Student: How does the starting minibinder sit on its target, a cyclic nucleotide-binding domain-containing protein from Aciditerrimonas ferrireducens?

Target: MASTADLDLRQHWLFEGLSAKEERALRRVGSLRELPARSVLYEEGGPGDEMAVILEGTVAIRRNGRLLARVGPGDTVGELAVLDGEPRSASVVALTDLRLLTFPRRAVRDLLDQEPGLAGKLLAALARRLRDADRRAYD

Starting binder: MSEVERRIRRRVAERLQQLKDRYRRRAADGDDDDDDDDAFVDAILDLYAEYRDALRRNGLSSGNAALRFFVRLLIRVFGQQ

The two are predicted to dock like this:
């Protein structure tokens, strides 16, 4: 399994506002995982017990059988279920072999308790993403 | 959940809906720009801080459970079509 030593999670949209200390703390609780193509990473309606950052490969995000997006290196998947505590809103399926950094919900929750201001930074990133999506819906 | 907490959550939901309506009107009118994104984010963070302050003043938990509710609410309000 490859080392995480060269990762900087702040390249991902959700974590862009994190300090170096916060980024290191998050990276430390992540686990490297490899999955073959066609694996189902997360199922719609399933428990939101982890999220992942894609290091290599591509996934399809589907809801109600519809393809919503294809995302790859630099993107996160499963973050909403971890953040809002609701069942998965979409399925995530490997289109290629994947390398992932996975984060258990409990570890993310514990980090939020330990690091003042982290919740606000994650919320700001989410707000920007929702605003961008809302703006595009009116274009 | 206590009646006080329900009242706090209802007020936050009402204010968040008002924020959504304001920014939707600006987008529909073509007044939207990059400075509006920063103002929007600031408004969301201010509302979250006010929500946490209201919880704290009433002796209620203002940690991870408050964040999860606010995220859930934010997604519900802004994720509607």
């Amino acid at each position: 399994m490859a080392s995480t030593a060269d990762l900087d999670l702040r390249q991902h949209w959700l974590f862009e506002g994190l300090s170096a200390k916060e980024e290191r703390a998050l990276r430390r609780v992540g686990s490297l995982r490899e999955l073959p193509a066609r694996s189902v990473l997360y199922e719609e309606g399933g428990p939101g017990d982890e999220m992942a950052v894609i290091l290599e490969g591509t996934v399809a995000i589907r809801r109600n059988g519809r393809l919503l997006a294809r995302v790859g290196p630099g993107d996160t998947v499963g973050e909403l279920a971890v953040l809002d505590g609701e069942p998965r809103s979409a399925s995530v399926v490997a289109l290629t072999d994947l390398r992932l950094l996975t984060f258990p919900r409990r570890a993310v929750r514990d980090l939020l308790d330990q690091e003042p201001g982290l919740a606000g930074k994650l919320l700001a990133a989410l707000a920007r993403r929702l605003r961008d999506a809302d703006r595009r819906a009116y274009d | 959940m206590s009646e006080v907490e329900r009242r706090i959550r209802r007020r936050v939901a009402e204010r968040l809906q008002q924020l959504k309506d304001r920014y939707r009107r600006r987008a529909a009118d073509g007044d939207d720009d990059d400075d509006d994104d920063d103002a929007f984010v600031d408004a969301i963070l201010d509302l979250y801080a006010e929500y946490r302050d209201a919880l704290r003043r009433n002796g209620l938990s203002s940690g991870n459970a408050a964040l999860r509710f606010f995220v859930r609410l934010l997604i519900r309000v802004f994720g509607q079509q």

Tutor: All structures and effects here are computed, not measured. The binder's second and third helices lay Phe40, Ile44, Leu45, Val71, Leu74 and Ile75 against a largely nonpolar target surface that includes Leu83, Leu123, Ala127 and Leu130. Salt bridges line the edges. Each round modifies the working design, the best so far, and only improvements carry forward.

Student: Take p.Phe40Asn/p.Arg68Glu/p.Arg72Glu: good idea or bad idea for binding?

Tutor: Bad idea; predicted binding drops sharply, and no reliable pose emerges. Phe40 lay against target Ala127 and Arg131, Arg68 touched target Asp84, and Arg72 paired with target Glu86. Two new acids may be repelled by that acidic patch, though losing the ring could also matter.

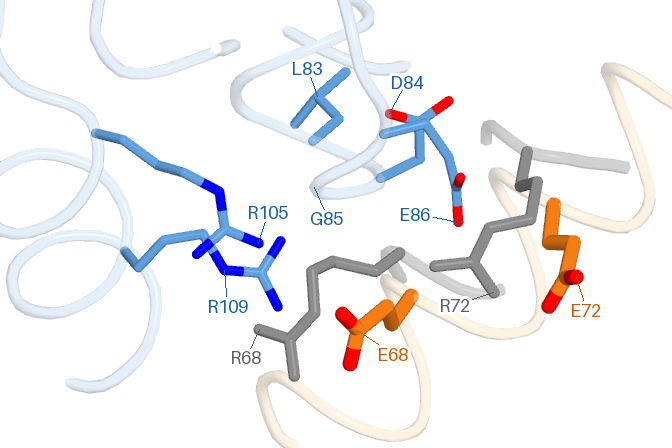
The p.Arg68Glu/p.Arg72Glu site near target Asp84 and Glu86, with old side chains gray, new ones orange and target residues blue. Only one of the repeated predictions is pictured each time, with dashes for its possible hydrogen bonds; the text follows the consensus of the predictions, so the two can differ.

Student: Suppose someone swaps in p.Tyr23Gln/p.Asp37Trp/p.Val41Trp. Is that an upgrade?

Tutor: No, a large predicted downgrade, with no trustworthy placement. Tyr23 touched target Arg131, Asp37 formed salt bridges with target Arg131 and Arg135, and Val41 fitted against target Ala124 and Arg128. Lost charge pairing and tryptophan's bulk are both plausible causes.

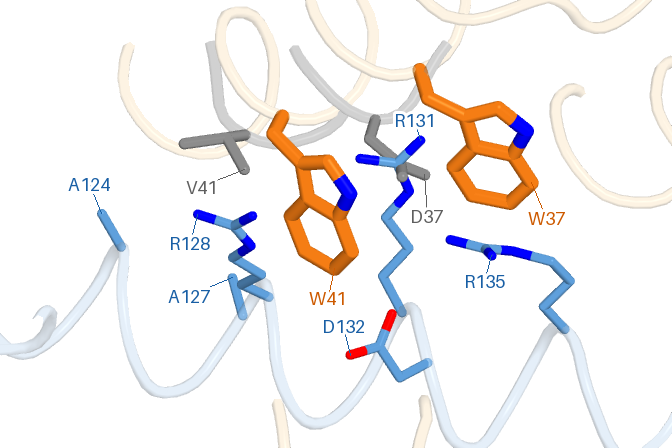
The p.Asp37Trp/p.Val41Trp site with target Ala124, Arg128, Arg131 and Arg135.

Student: After p.Arg24Ile, does the binder hold on more or less avidly?

Tutor: Less avidly, the prediction says. Arg24 made a salt bridge to target Asp134 and a hydrogen bond to target Tyr138. Isoleucine touches both residues but can form neither bond, which probably explains the drop.

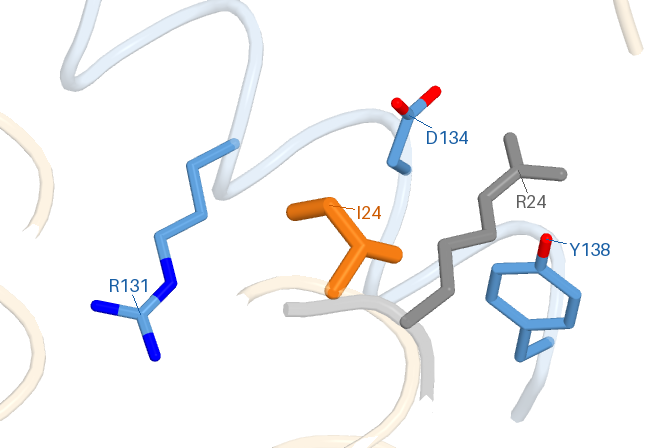
The p.Arg24Ile site with target Asp134 and Tyr138, the old binder overlaid on the new pose.

Student: Is p.Asp32Tyr/p.Arg68Asn/p.Phe70Trp a good idea or a bad one?

Tutor: Bad; computed binding falls steeply and the pose becomes uncertain. Asp32 paired with target Arg131 and Arg135, Arg68 met target Asp84, and Phe70 rested on target Leu123. Two charges vanish while a ring grows, so no single substitution can be blamed.

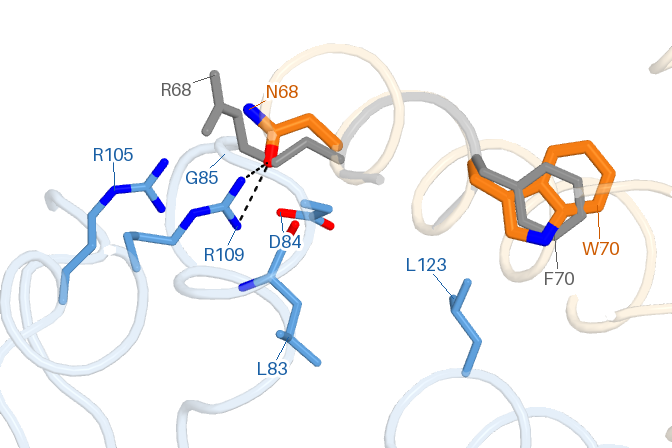
The p.Arg68Asn/p.Phe70Trp site with target Asp84 and Leu123.

Student: Would p.Asn64Lys be an upgrade?

Tutor: No, a predicted downgrade. Asn64 hydrogen-bonded to target Asp113 and the backbone of target Arg109. Lysine loses both bonds and brings a positive charge close to that arginine, likely an unfavorable trade.

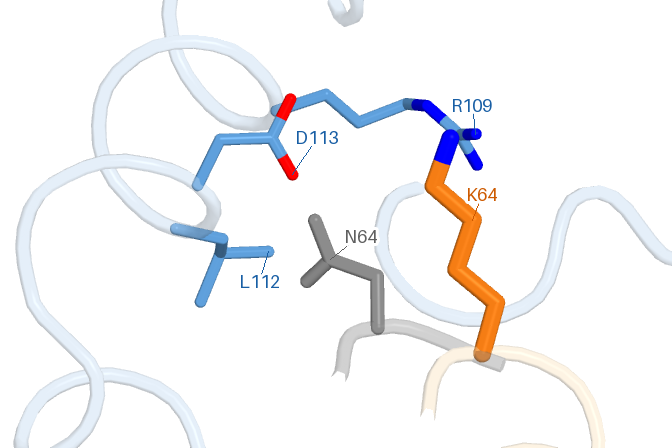
The p.Asn64Lys site with target Arg109 and Asp113.

Student: Does p.Ile75Gly make it bind more or less avidly?

Tutor: Less avidly, as modelled. Ile75 nestled against target Leu80 and Asp84, whereas glycine keeps no lasting contact. Having no side chain, it presumably leaves a gap, and it may also loosen the helix.

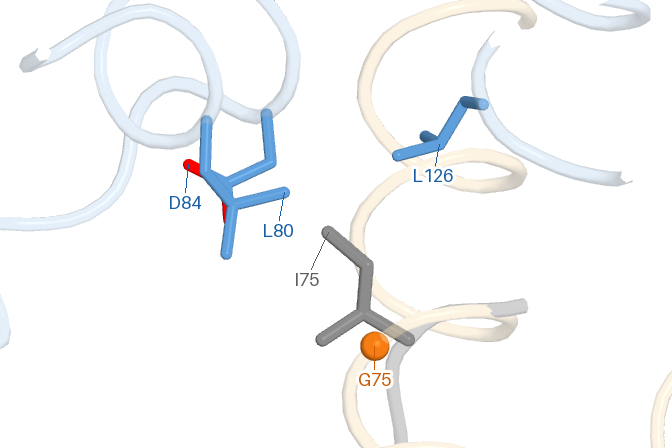
The p.Ile75Gly site with target Leu80 and Asp84.

Student: And p.Leu45Glu, good idea or bad?

Tutor: Good idea; predicted affinity rises, and this becomes the working design. Leu45 touched target Gly120, Leu123 and Ala124. Glutamate lies against target Lys121 instead, where opposite charges may help, although no salt bridge appears. The pose also shifts: Phe40 gains target Arg128, Ile44 gains target Ala124, and Leu74 gains target Leu123. That reseating may be the benefit, even though Arg24 loses its bonds to the target.

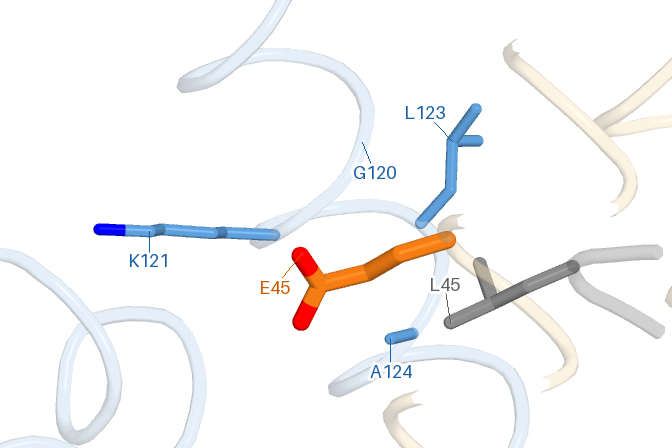
The p.Leu45Glu site with target Gly120, Lys121, Leu123 and Ala124.

Student: Suppose we add p.Ile44Phe/p.Arg72Ser/p.Phe78Trp. An upgrade?

Tutor: No, a major downgrade in the prediction, leaving no dependable pose. Ile44 sat on target Ala124 and Ala127, and Phe78 on target Leu130 and Arg131. Larger rings may crowd those spots, while serine gives up Arg72's salt bridge to target Glu86.

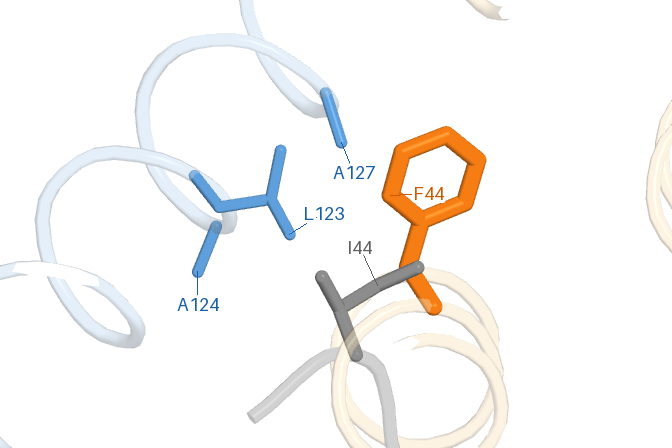
The p.Ile44Phe site with target Ala124 and Ala127.

Student: With p.Asn64Phe/p.Phe78Leu/p.Gly79Leu, is binding more or less avid?

Tutor: Far less avid, by prediction. Phe64 adds target Leu112 to the existing contact with target Arg109, and Leu79 reaches target Leu130, which Leu78 now only grazes. The pose moves, costing Asp37 its salt bridge to target Arg131, and Phe40 its hold on target Ala127 and Arg128. Added bulk may be displacing better contacts.

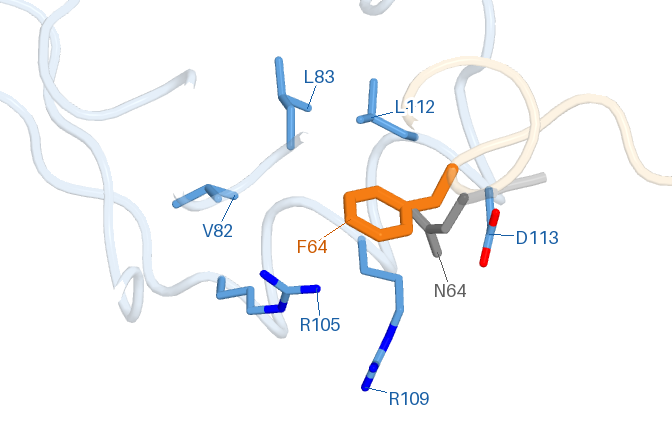
The p.Asn64Phe site with target Arg109, Leu112 and Asp113.

Student: Good idea or bad: p.Glu45Asp/p.Leu67Lys/p.Ile75Arg?

Tutor: Bad; expected binding plunges, without a credible pose. Leu67 and Ile75 met target Leu123 and Leu80, respectively, so charges there may be costly to bury. Aspartate also has less reach than the Glu45 that touched target Lys121. These effects can't be separated.

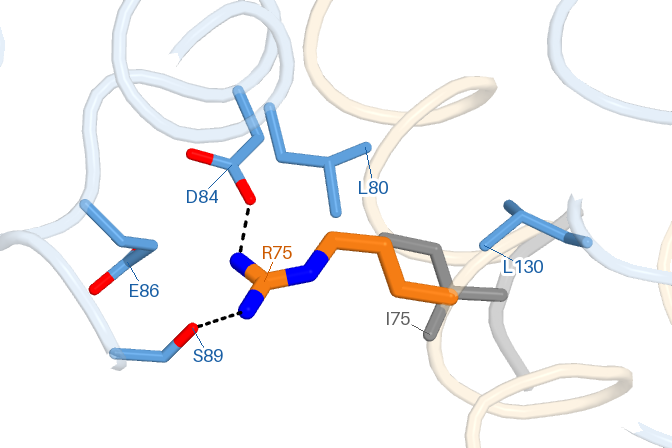
The p.Ile75Arg site with target Leu80, Asp84 and Glu86.

Student: Would swapping in p.Val71Thr/p.Phe78Leu/p.Gln80Ser be an upgrade?

Tutor: Yes, a predicted upgrade, and all three join the working design. Thr71 keeps valine's contacts with target Leu83 and Asp84, adding a hydroxyl that might suit this partly polar spot. Leu78 keeps target Leu130 and trades target Arg131 for Ala127. Binder position 80 has no stable contact before or after. No one substitution earns the credit, but leucine at 78 is evidently acceptable in this company.

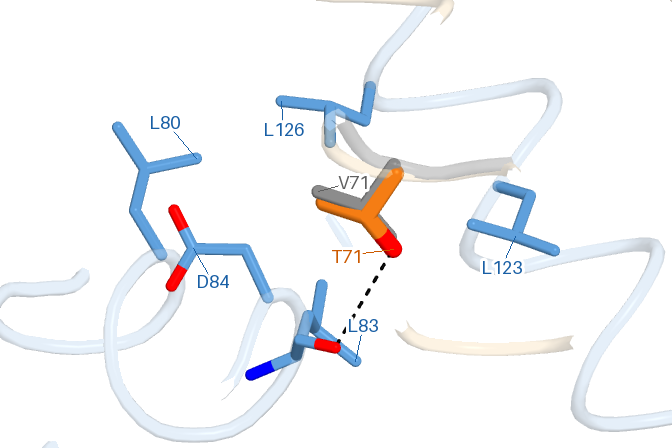
The p.Val71Thr site with target Leu83 and Asp84.

Student: After p.Ile75Phe, more avid or less?

Tutor: Less, according to the prediction. The ring keeps isoleucine's contact with target Leu80 and adds target Leu126 and Leu130, so lost contacts don't explain it. Since glycine also fared worse, I infer that this site prefers an intermediate size.

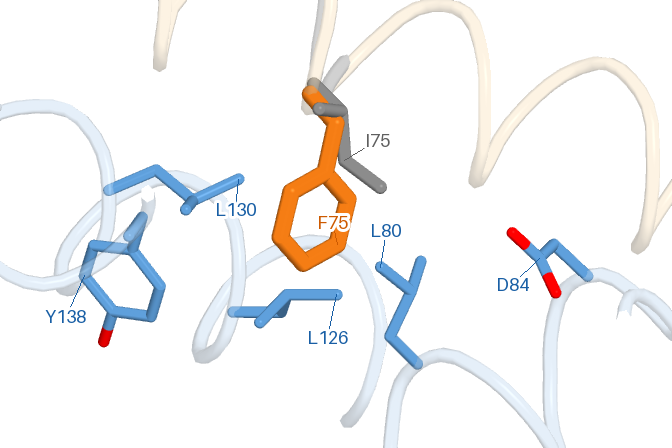
The p.Ile75Phe site with target Leu80, Leu126 and Leu130.

Student: Is p.Leu74Tyr a good idea or a bad one?

Tutor: Bad; predicted binding collapses, and this substitution alone leaves the placement unresolved. Leu74 was tucked against target Leu123 and Ala127. Tyrosine's larger ring and polar hydroxyl probably fit poorly in that nonpolar space.

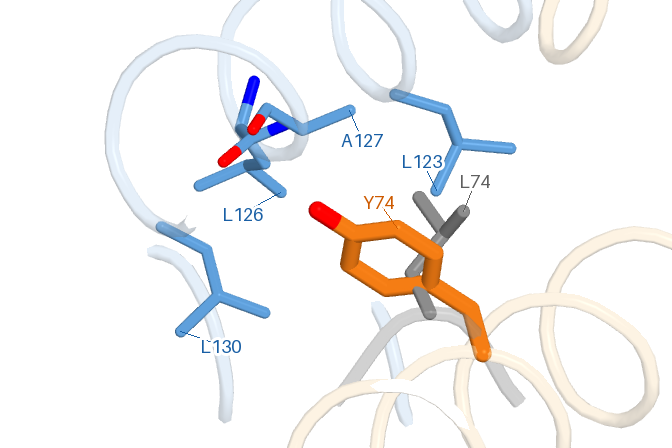
The p.Leu74Tyr site with target Leu123 and Ala127.

Student: Suppose someone tries p.Ile44Leu. Any upgrade?

Tutor: No, a computed downgrade. Both isomers touch target Ala124 and Ala127, but nearby Val41 loses its contact with target Arg128. Different branching may subtly alter how the helices meet.

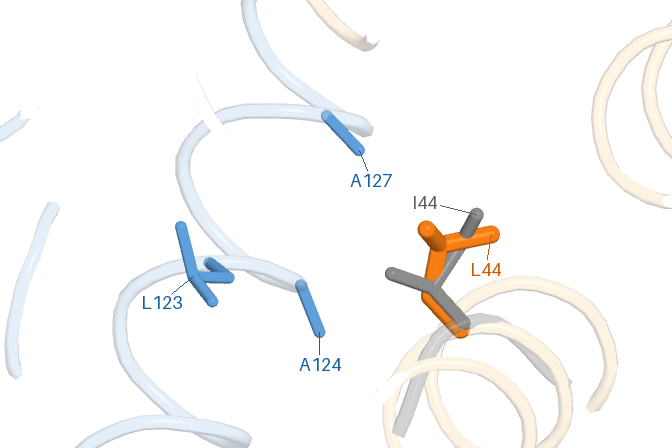
The p.Ile44Leu site with target Ala124 and Ala127.

Student: Does p.Arg72Lys bind more or less avidly?

Tutor: Apparently neither; predicted binding looks unchanged, so Arg72 stays. Lysine loses the hydrogen bond to target Asp84's backbone but keeps the salt bridge to target Glu86. That suggests the positive charge matters more than that hydrogen bond.

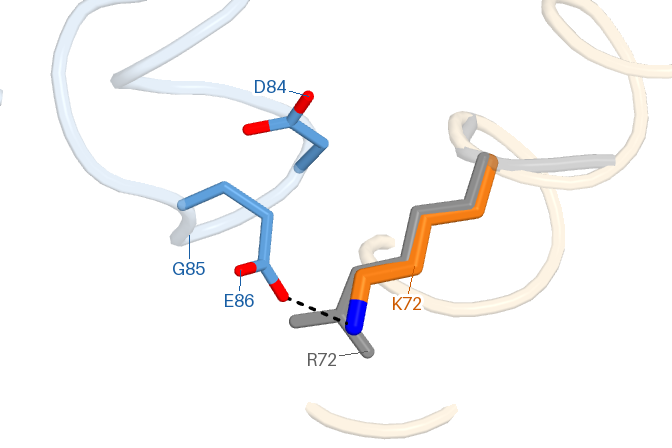
The p.Arg72Lys site with target Asp84 and Glu86.

Student: How about p.Ala28Asp/p.Asn64Phe/p.Gly79Leu, good idea or bad?

Tutor: Bad; modelled binding drops heavily. Position 28 makes no lasting contact either way. Phe64 again adds target Leu112, and Leu79 presses on target Leu130, which glycine only brushed. The contacts don't account for the loss, but both rounds containing this bulky pair fare much worse, casting suspicion on one or both members.

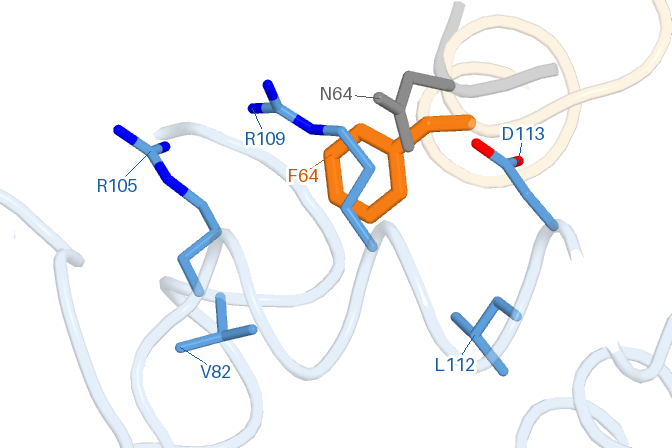
The p.Asn64Phe site with target Arg109 and Leu112.

Student: Is p.Arg52Lys an upgrade?

Tutor: No, more of a wash in the prediction, so Arg52 remains. Lysine lets go of target Pro116, while Asn64 gains a hydrogen bond to target Arg109. Either the proline contact contributes little or the changes offset each other.

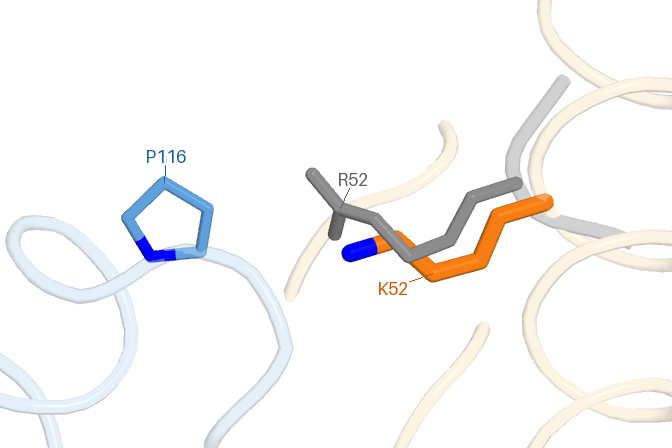
The p.Arg52Lys site with target Pro116.

Student: After p.Tyr23His, does it bind more or less avidly?

Tutor: Neither, it seems; computed binding holds steady, and Tyr23 is kept. Histidine rests against target Arg131 in place of a backbone hydrogen bond to it. Elsewhere, Gln81 gains a hydrogen bond to target Tyr138, while Asp37 and Phe40 lose touch with target Arg128. These changes may roughly cancel.

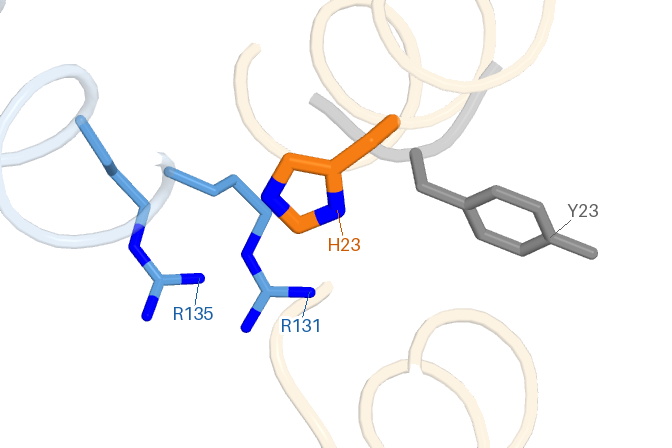
The p.Tyr23His site with target Arg131 and Arg135.

Student: Which design comes out best overall?

Tutor: The one carrying p.Leu45Glu/p.Val71Thr/p.Phe78Leu/p.Gln80Ser. It is predicted to bind far better than the start, with a confidently modelled interface.

Final binder: MSEVERRIRRRVAERLQQLKDRYRRRAADGDDDDDDDDAFVDAIEDLYAEYRDALRRNGLSSGNAALRFFTRLLIRVLGSQ

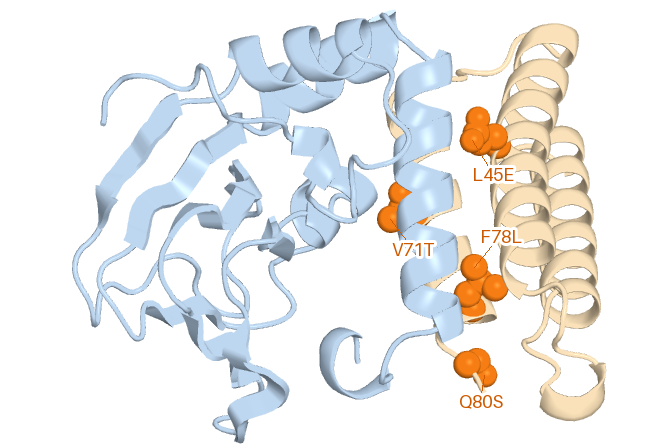
The whole final complex, with the target pale blue, the binder pale orange and side chains that differ from the start as orange spheres.

Student: So what does this target want from a binder?

Tutor: The predictions favor a closely fitted nonpolar core. Binder Phe40, Val41, Ile44, Tyr48, Leu67, Phe70, Leu74 and Leu78 cover the target helix bearing Leu123, Ala124, Ala127 and Leu130, while Ile75 meets target Leu80. Single substitutions support isoleucine at binder positions 44 and 75 and leucine at 74. Threonine at 71, leucine at 78 and serine at 80 are supported as a set.

Around that core, they favor complementary charges: Glu45 beside target Lys121, arginine or lysine at binder position 72 facing target Glu86, and, less directly tested, Asp37 facing target Arg131. Binder position 64 does best with asparagine among the residues tried, while 23 and 52 tolerate similar side chains.

They disfavor larger rings at binder positions 74 and 75, glycine at 75, lysine at 64, and added bulk at 64 and 79 together. Combined substitutions also caution against charges in the core or acids facing target Asp84 and Glu86. Here, touching more of the target does not by itself improve predicted binding.